The target is a bacterial tetratricopeptide repeat protein.

Target sequence: MALLLSSCALPKIVVMEDKLTAEQHNDLGFVYEQKGIFDFAEKEYLLAVNKRKDWHVPYFNLGNLAFKMGDYKKSENFFRAALNYDPNNSDVMNNLANALLMQQRHREARQMIEQALRIKNKEEYLDTLGTIQKSENSAPH

Starting nanobody, numbered sequentially rather than by an antibody scheme: QVQLVESGGGLVQAGGSLRLSCAASGFTGIIVLMAWYRQAPGKEREWVAAIYVGDDTTKYADSVKGRFTISRDNAKNTVYLQMNSLKPEDTAVYYCYVLSDESYWGQGTQVTVSA

All structures and binding effects described here come from computation, not from measurement.

The first mutant carries two edits, Y to H at position 52 in CDR2 and S to Y at position 103 in CDR3. Its predicted affinity is far lower than that of the starting design. Originally, the binder's Y52 hydrogen bonds to the backbone of target L117 and K120 and rests against K120 and N121, while the binder's S103 hydrogen bonds to target E114. The mutant cannot be placed reliably, so its contacts are unknown and either edit could be responsible. The starting design remains the current lead.

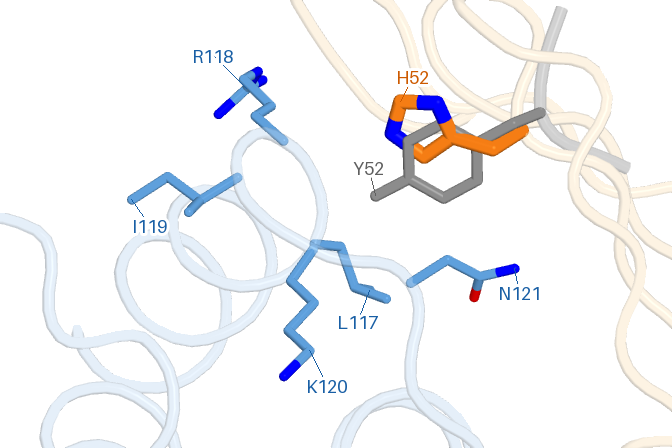
Y to H at position 52, with the old side chain in gray, the new one in orange and target residues L117 to N121 in blue. Each close-up shows one of several predicted models, with close polar atoms joined by dashes; only those that persist from model to model count as bonds in the text.

The next mutant pairs Y to V at position 52 with K to S at position 59, and predicted affinity is again much lower. Both original CDR2 residues lie against target N121. Shortening them together may leave that target loop poorly supported, though no dependable model of the complex emerges to confirm this.

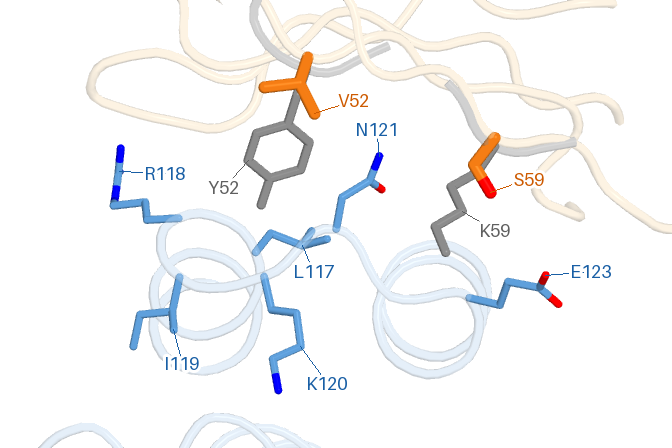
Y to V at position 52 and K to S at position 59, overlaid on the earlier pose near target L117, K120, N121 and E123.

Changing L to E at position 99 in CDR3 gives far lower predicted affinity. The leucine sits against target E114, L117 and R118, whereas the glutamate mutant has no clear binding pose. A plausible reason is that this spot suits a nonpolar side chain, and a negative charge beside target E114 is unwelcome.

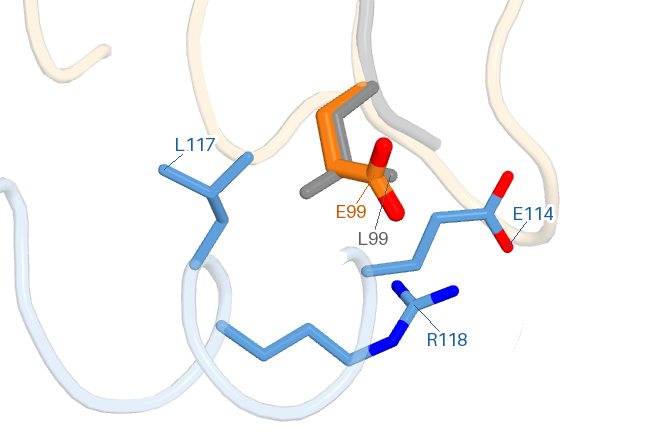
L to E at position 99, overlaid on the earlier pose beside target E114, L117 and R118.

With Y to W at position 52 and E to D at position 102, predicted affinity is higher. The binder's W52 keeps the hydrogen bond to the backbone of target L117 and the contact with N121, gives up K120, and reaches L126. The larger ring may cover this nonpolar patch better. In CDR3, E102 hardly met the target, while D102 sits near the like charge of target E114, which is no obvious help.

Elsewhere, binder Y97 and S103 gain hydrogen bonds to target E114 and R110, respectively. Binder L99 loses touch with target L117, and the S103 backbone loses its bond to E114. Neither edit can be credited alone, and both are carried into the current lead.

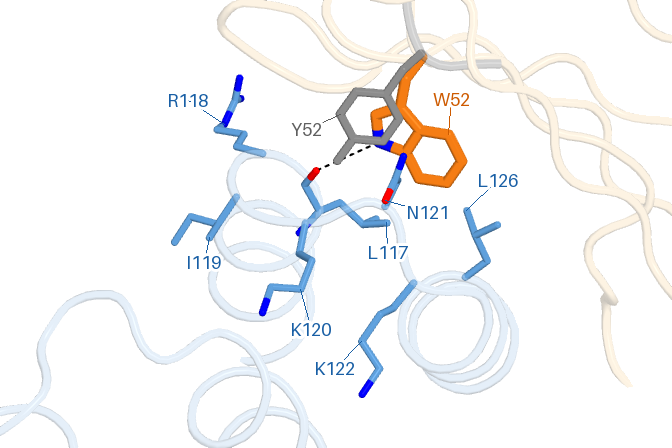
Y to W at position 52, among target residues including L117, K120, N121 and L126.

V to D at position 32 in CDR1 results in higher predicted affinity. The valine only grazes target R118, but the aspartate lies against it and forms a salt bridge. Pairing that positive side chain with an opposite charge probably explains the gain. The current lead now carries D32, W52 and D102.

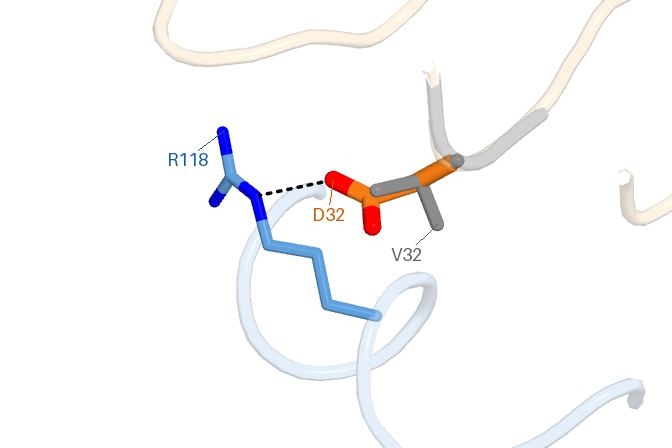
V to D at position 32, beside target R118.

Next come T to S at position 57 and L to I at position 99, for which predicted affinity is much lower. In CDR2, S57 keeps the threonine's hydrogen bond to target N121 but loses its close packing there. The binder's I99 touches target L117 as well as E114 and R118. Meanwhile, binder L33 parts from target L117, binder W52 parts from target L126, and binder D62 approaches the like charge of target E123. These shifts may all contribute, but this mutant cannot separate the two edits.

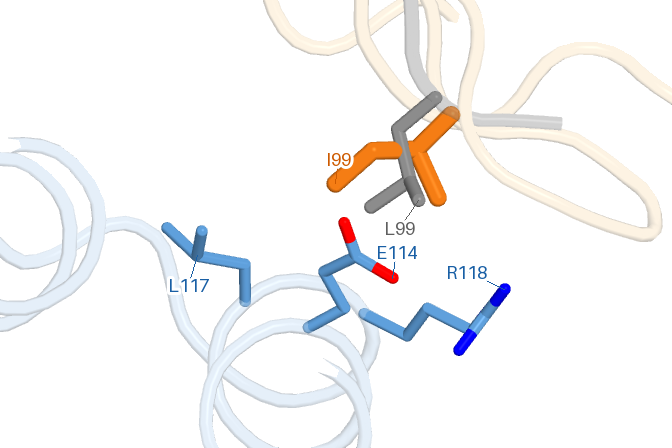
L to I at position 99, with target E114, L117 and R118.

A mutant with W to Q at position 52 and D to E at position 102 has lower predicted affinity. The binder's Q52 bonds to the backbone of target N121, but lacks the tryptophan's contacts with L117 and L126. Binder L33 also moves from target L117 to N121. Restoring E102 eases the charge clash with target E114, so the loss of the large ring is the likelier cause, although the two effects are not isolated.

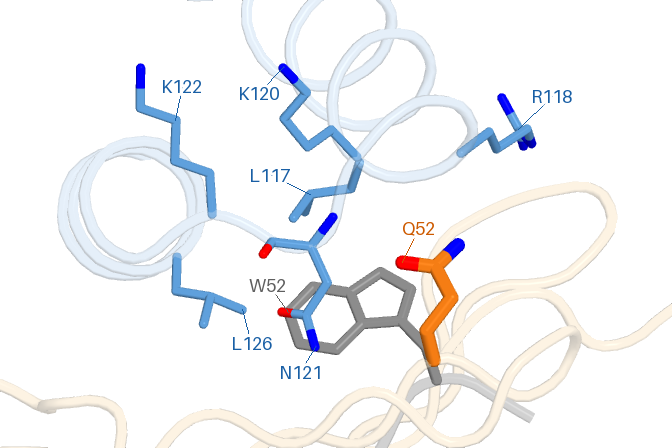
W to Q at position 52, near target L117, N121 and L126.

After L to T at position 99, predicted affinity is far lower. In the current lead, this leucine rests on target E114 and R118, and the mutant settles into no trustworthy pose. Threonine is shorter, more polar and branched nearer the backbone, so it may cover the hydrocarbon stems of those charged residues poorly.

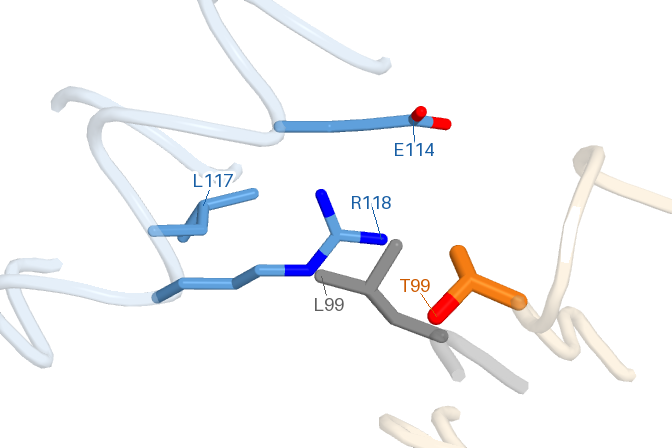
L to T at position 99, alongside target E114, L117 and R118.

Combining D to Y at position 32 with L to F at position 99 also leaves predicted affinity much lower. The new contacts are too uncertain to read. Tyrosine cannot replace the salt bridge to target R118, and phenylalanine may be too bulky for the leucine's place against E114 and R118, so either edit could hurt.

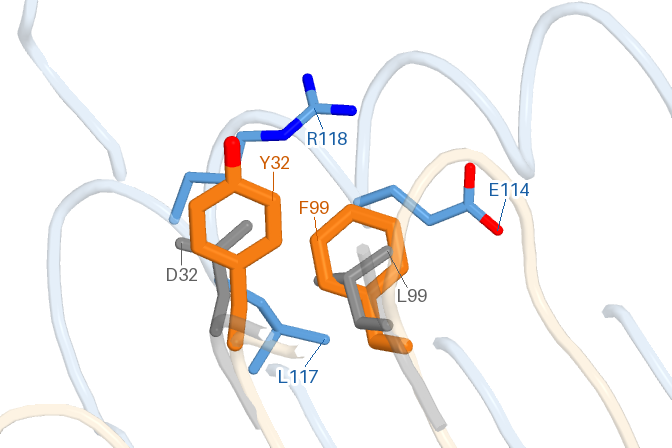
D to Y at position 32 and L to F at position 99, with target E114, L117 and R118.

For S to G at position 103, predicted affinity is essentially unchanged. The serine's hydrogen bond to target E114 disappears and the glycine scarcely reaches the target, while binder Y97 gains packing against E114. The serine's bond therefore seems dispensable, or its loss is offset. The current lead keeps S103.

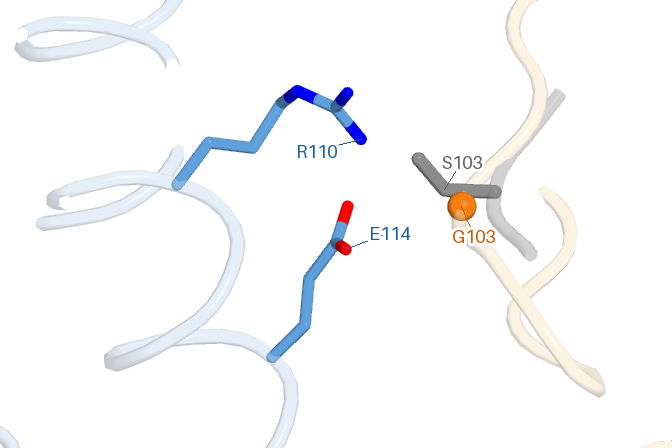
S to G at position 103, near target R110 and E114.

I to P at position 30 leaves predicted affinity about the same. Neither residue makes a lasting contact with the target, which probably explains why this CDR1 position tolerates even a backbone-restricting proline. The edit is not kept.

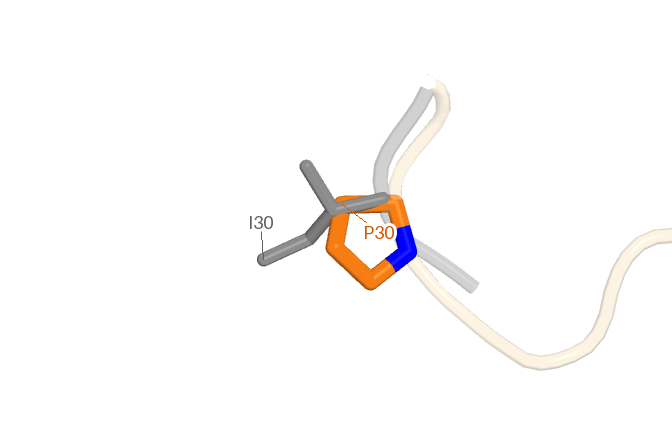
I to P at position 30, with no target residue close enough to be drawn.

The mutant with L to R at position 33 has far lower predicted affinity. This CDR1 leucine meets target L117 in a simple hydrophobic contact. No reliable pose is found with arginine, whose long, charged side chain is probably a poor partner for that surface.

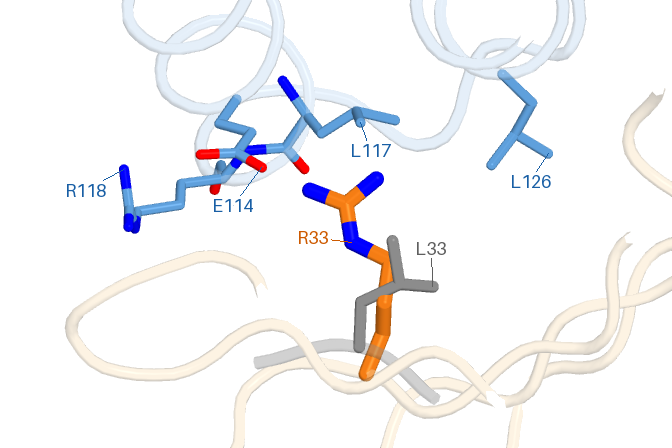
L to R at position 33, overlaid on the earlier pose with target E114, L117, R118 and L126.

Y to S at position 97 in CDR3 makes predicted affinity much lower. The tyrosine does two jobs, hydrogen bonding to target E114 and leaning on L129, and serine does neither. The disturbance also spreads: binder Y37 loses target L129, and binder W52 and T57 lose their hydrogen bonds to target L117 and N121. This suggests that the tyrosine helps seat the wider interface.

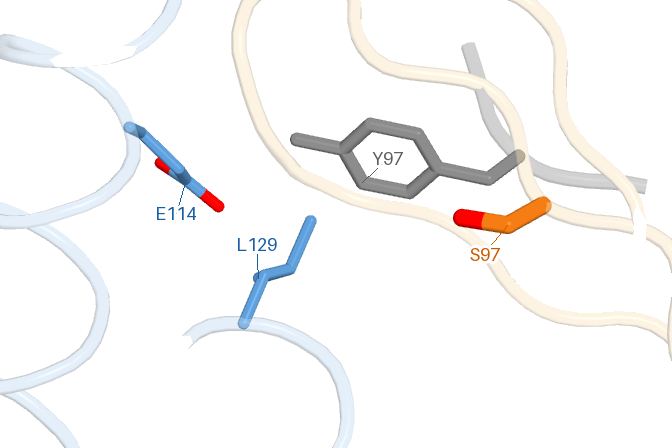
Y to S at position 97, with target E114 and L129.

When Y to H at position 97 is joined by S to E at position 100, predicted affinity is far lower. The binder's H97 still touches target L129 but makes no hydrogen bond to E114, which gains one from the backbone of binder S103. The binder's E100 preserves the serine's backbone bond to target R118. Losing the tyrosine's reach would fit both results at position 97, but the added charge at position 100 may also matter.

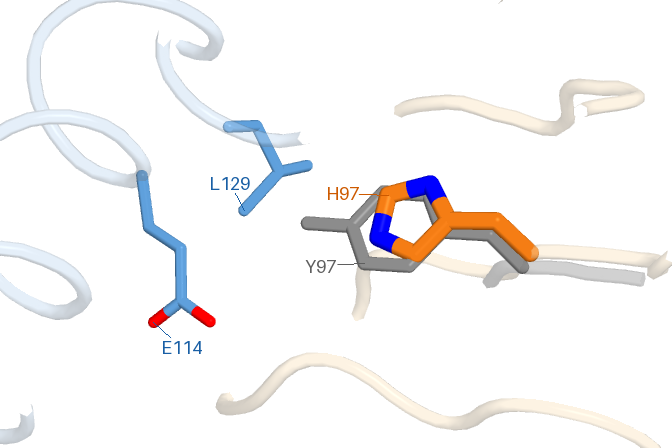
Y to H at position 97, beside target E114 and L129.

On its own, L to I at position 99 gives much lower predicted affinity. Isoleucine retains the contacts with target E114 and R118 and adds L117, so the contacts do not explain the drop. Its different branching may fit less comfortably. This edit is evidently enough to cause a large predicted loss without the earlier change at position 57.

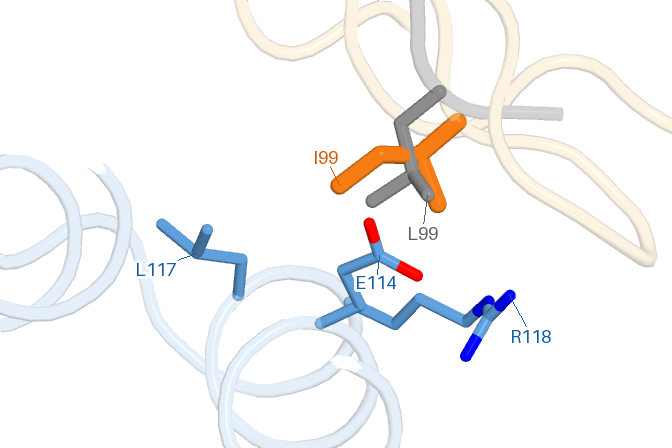
L to I at position 99, next to target E114, L117 and R118.

With T to V at position 57 and L to F at position 99, predicted affinity is far lower, and the complex has no convincing pose. Valine lacks the hydroxyl that threonine offers to target N121, while phenylalanine changes the shape presented to target E114 and R118. Both mutants containing F99 fare badly, but each has a second edit.

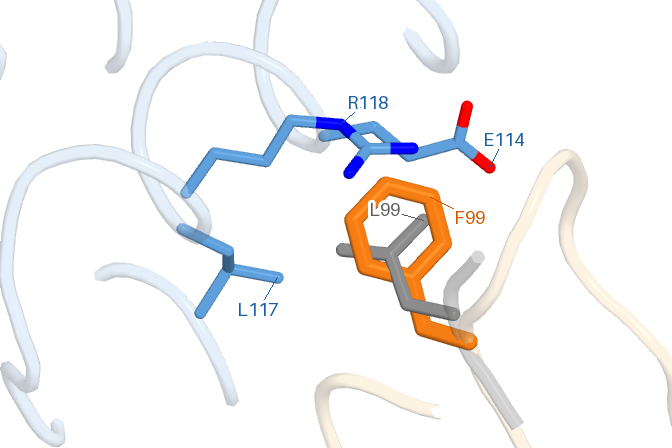
L to F at position 99, near target E114, L117 and R118.

The best design overall carries V to D at position 32, Y to W at position 52 and E to D at position 102. Its predicted affinity is far higher than that of the starting nanobody, and its interface is modelled with moderate confidence.

Final sequence: QVQLVESGGGLVQAGGSLRLSCAASGFTGIIDLMAWYRQAPGKEREWVAAIWVGDDTTKYADSVKGRFTISRDNAKNTVYLQMNSLKPEDTAVYYCYVLSDDSYWGQGTQVTVSA

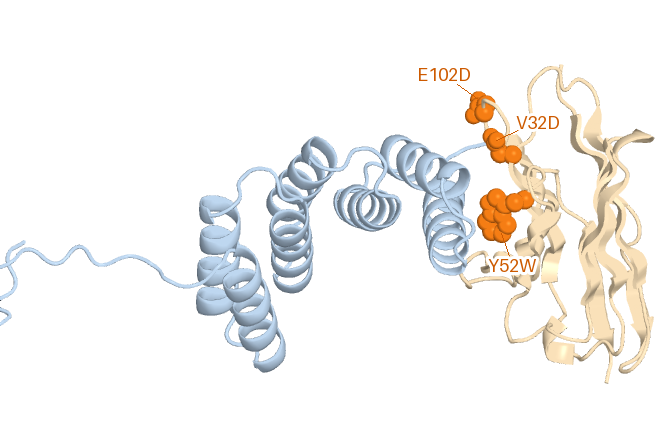
The whole final complex, with the target in pale blue, the binder in pale orange and the side chains that differ from the start as orange spheres.

For this target, the predictions favor a binder that covers the helical leucines L117, L126 and L129 and supplies polar partners around them. On the binder, that means leucine at position 33, a large aromatic such as tryptophan at position 52 (introduced together with D102), and tyrosine at position 97 to span target L129 and E114. Aspartate at position 32 complements target R118, and leucine at position 99 appears to be needed for its particular shape. The binder's D55, T57 and K59 meet target N121, while framework residues Y37, W47 and W105 lie along the target helix from E123 to Q133, though none of these is tested alone.

Binder positions 30 and 103 tolerate the single edits tried. The predictions argue against putting charge in place of L33 or L99, making even a conservative swap at position 99, or shrinking the aromatic side chains at positions 52 and 97.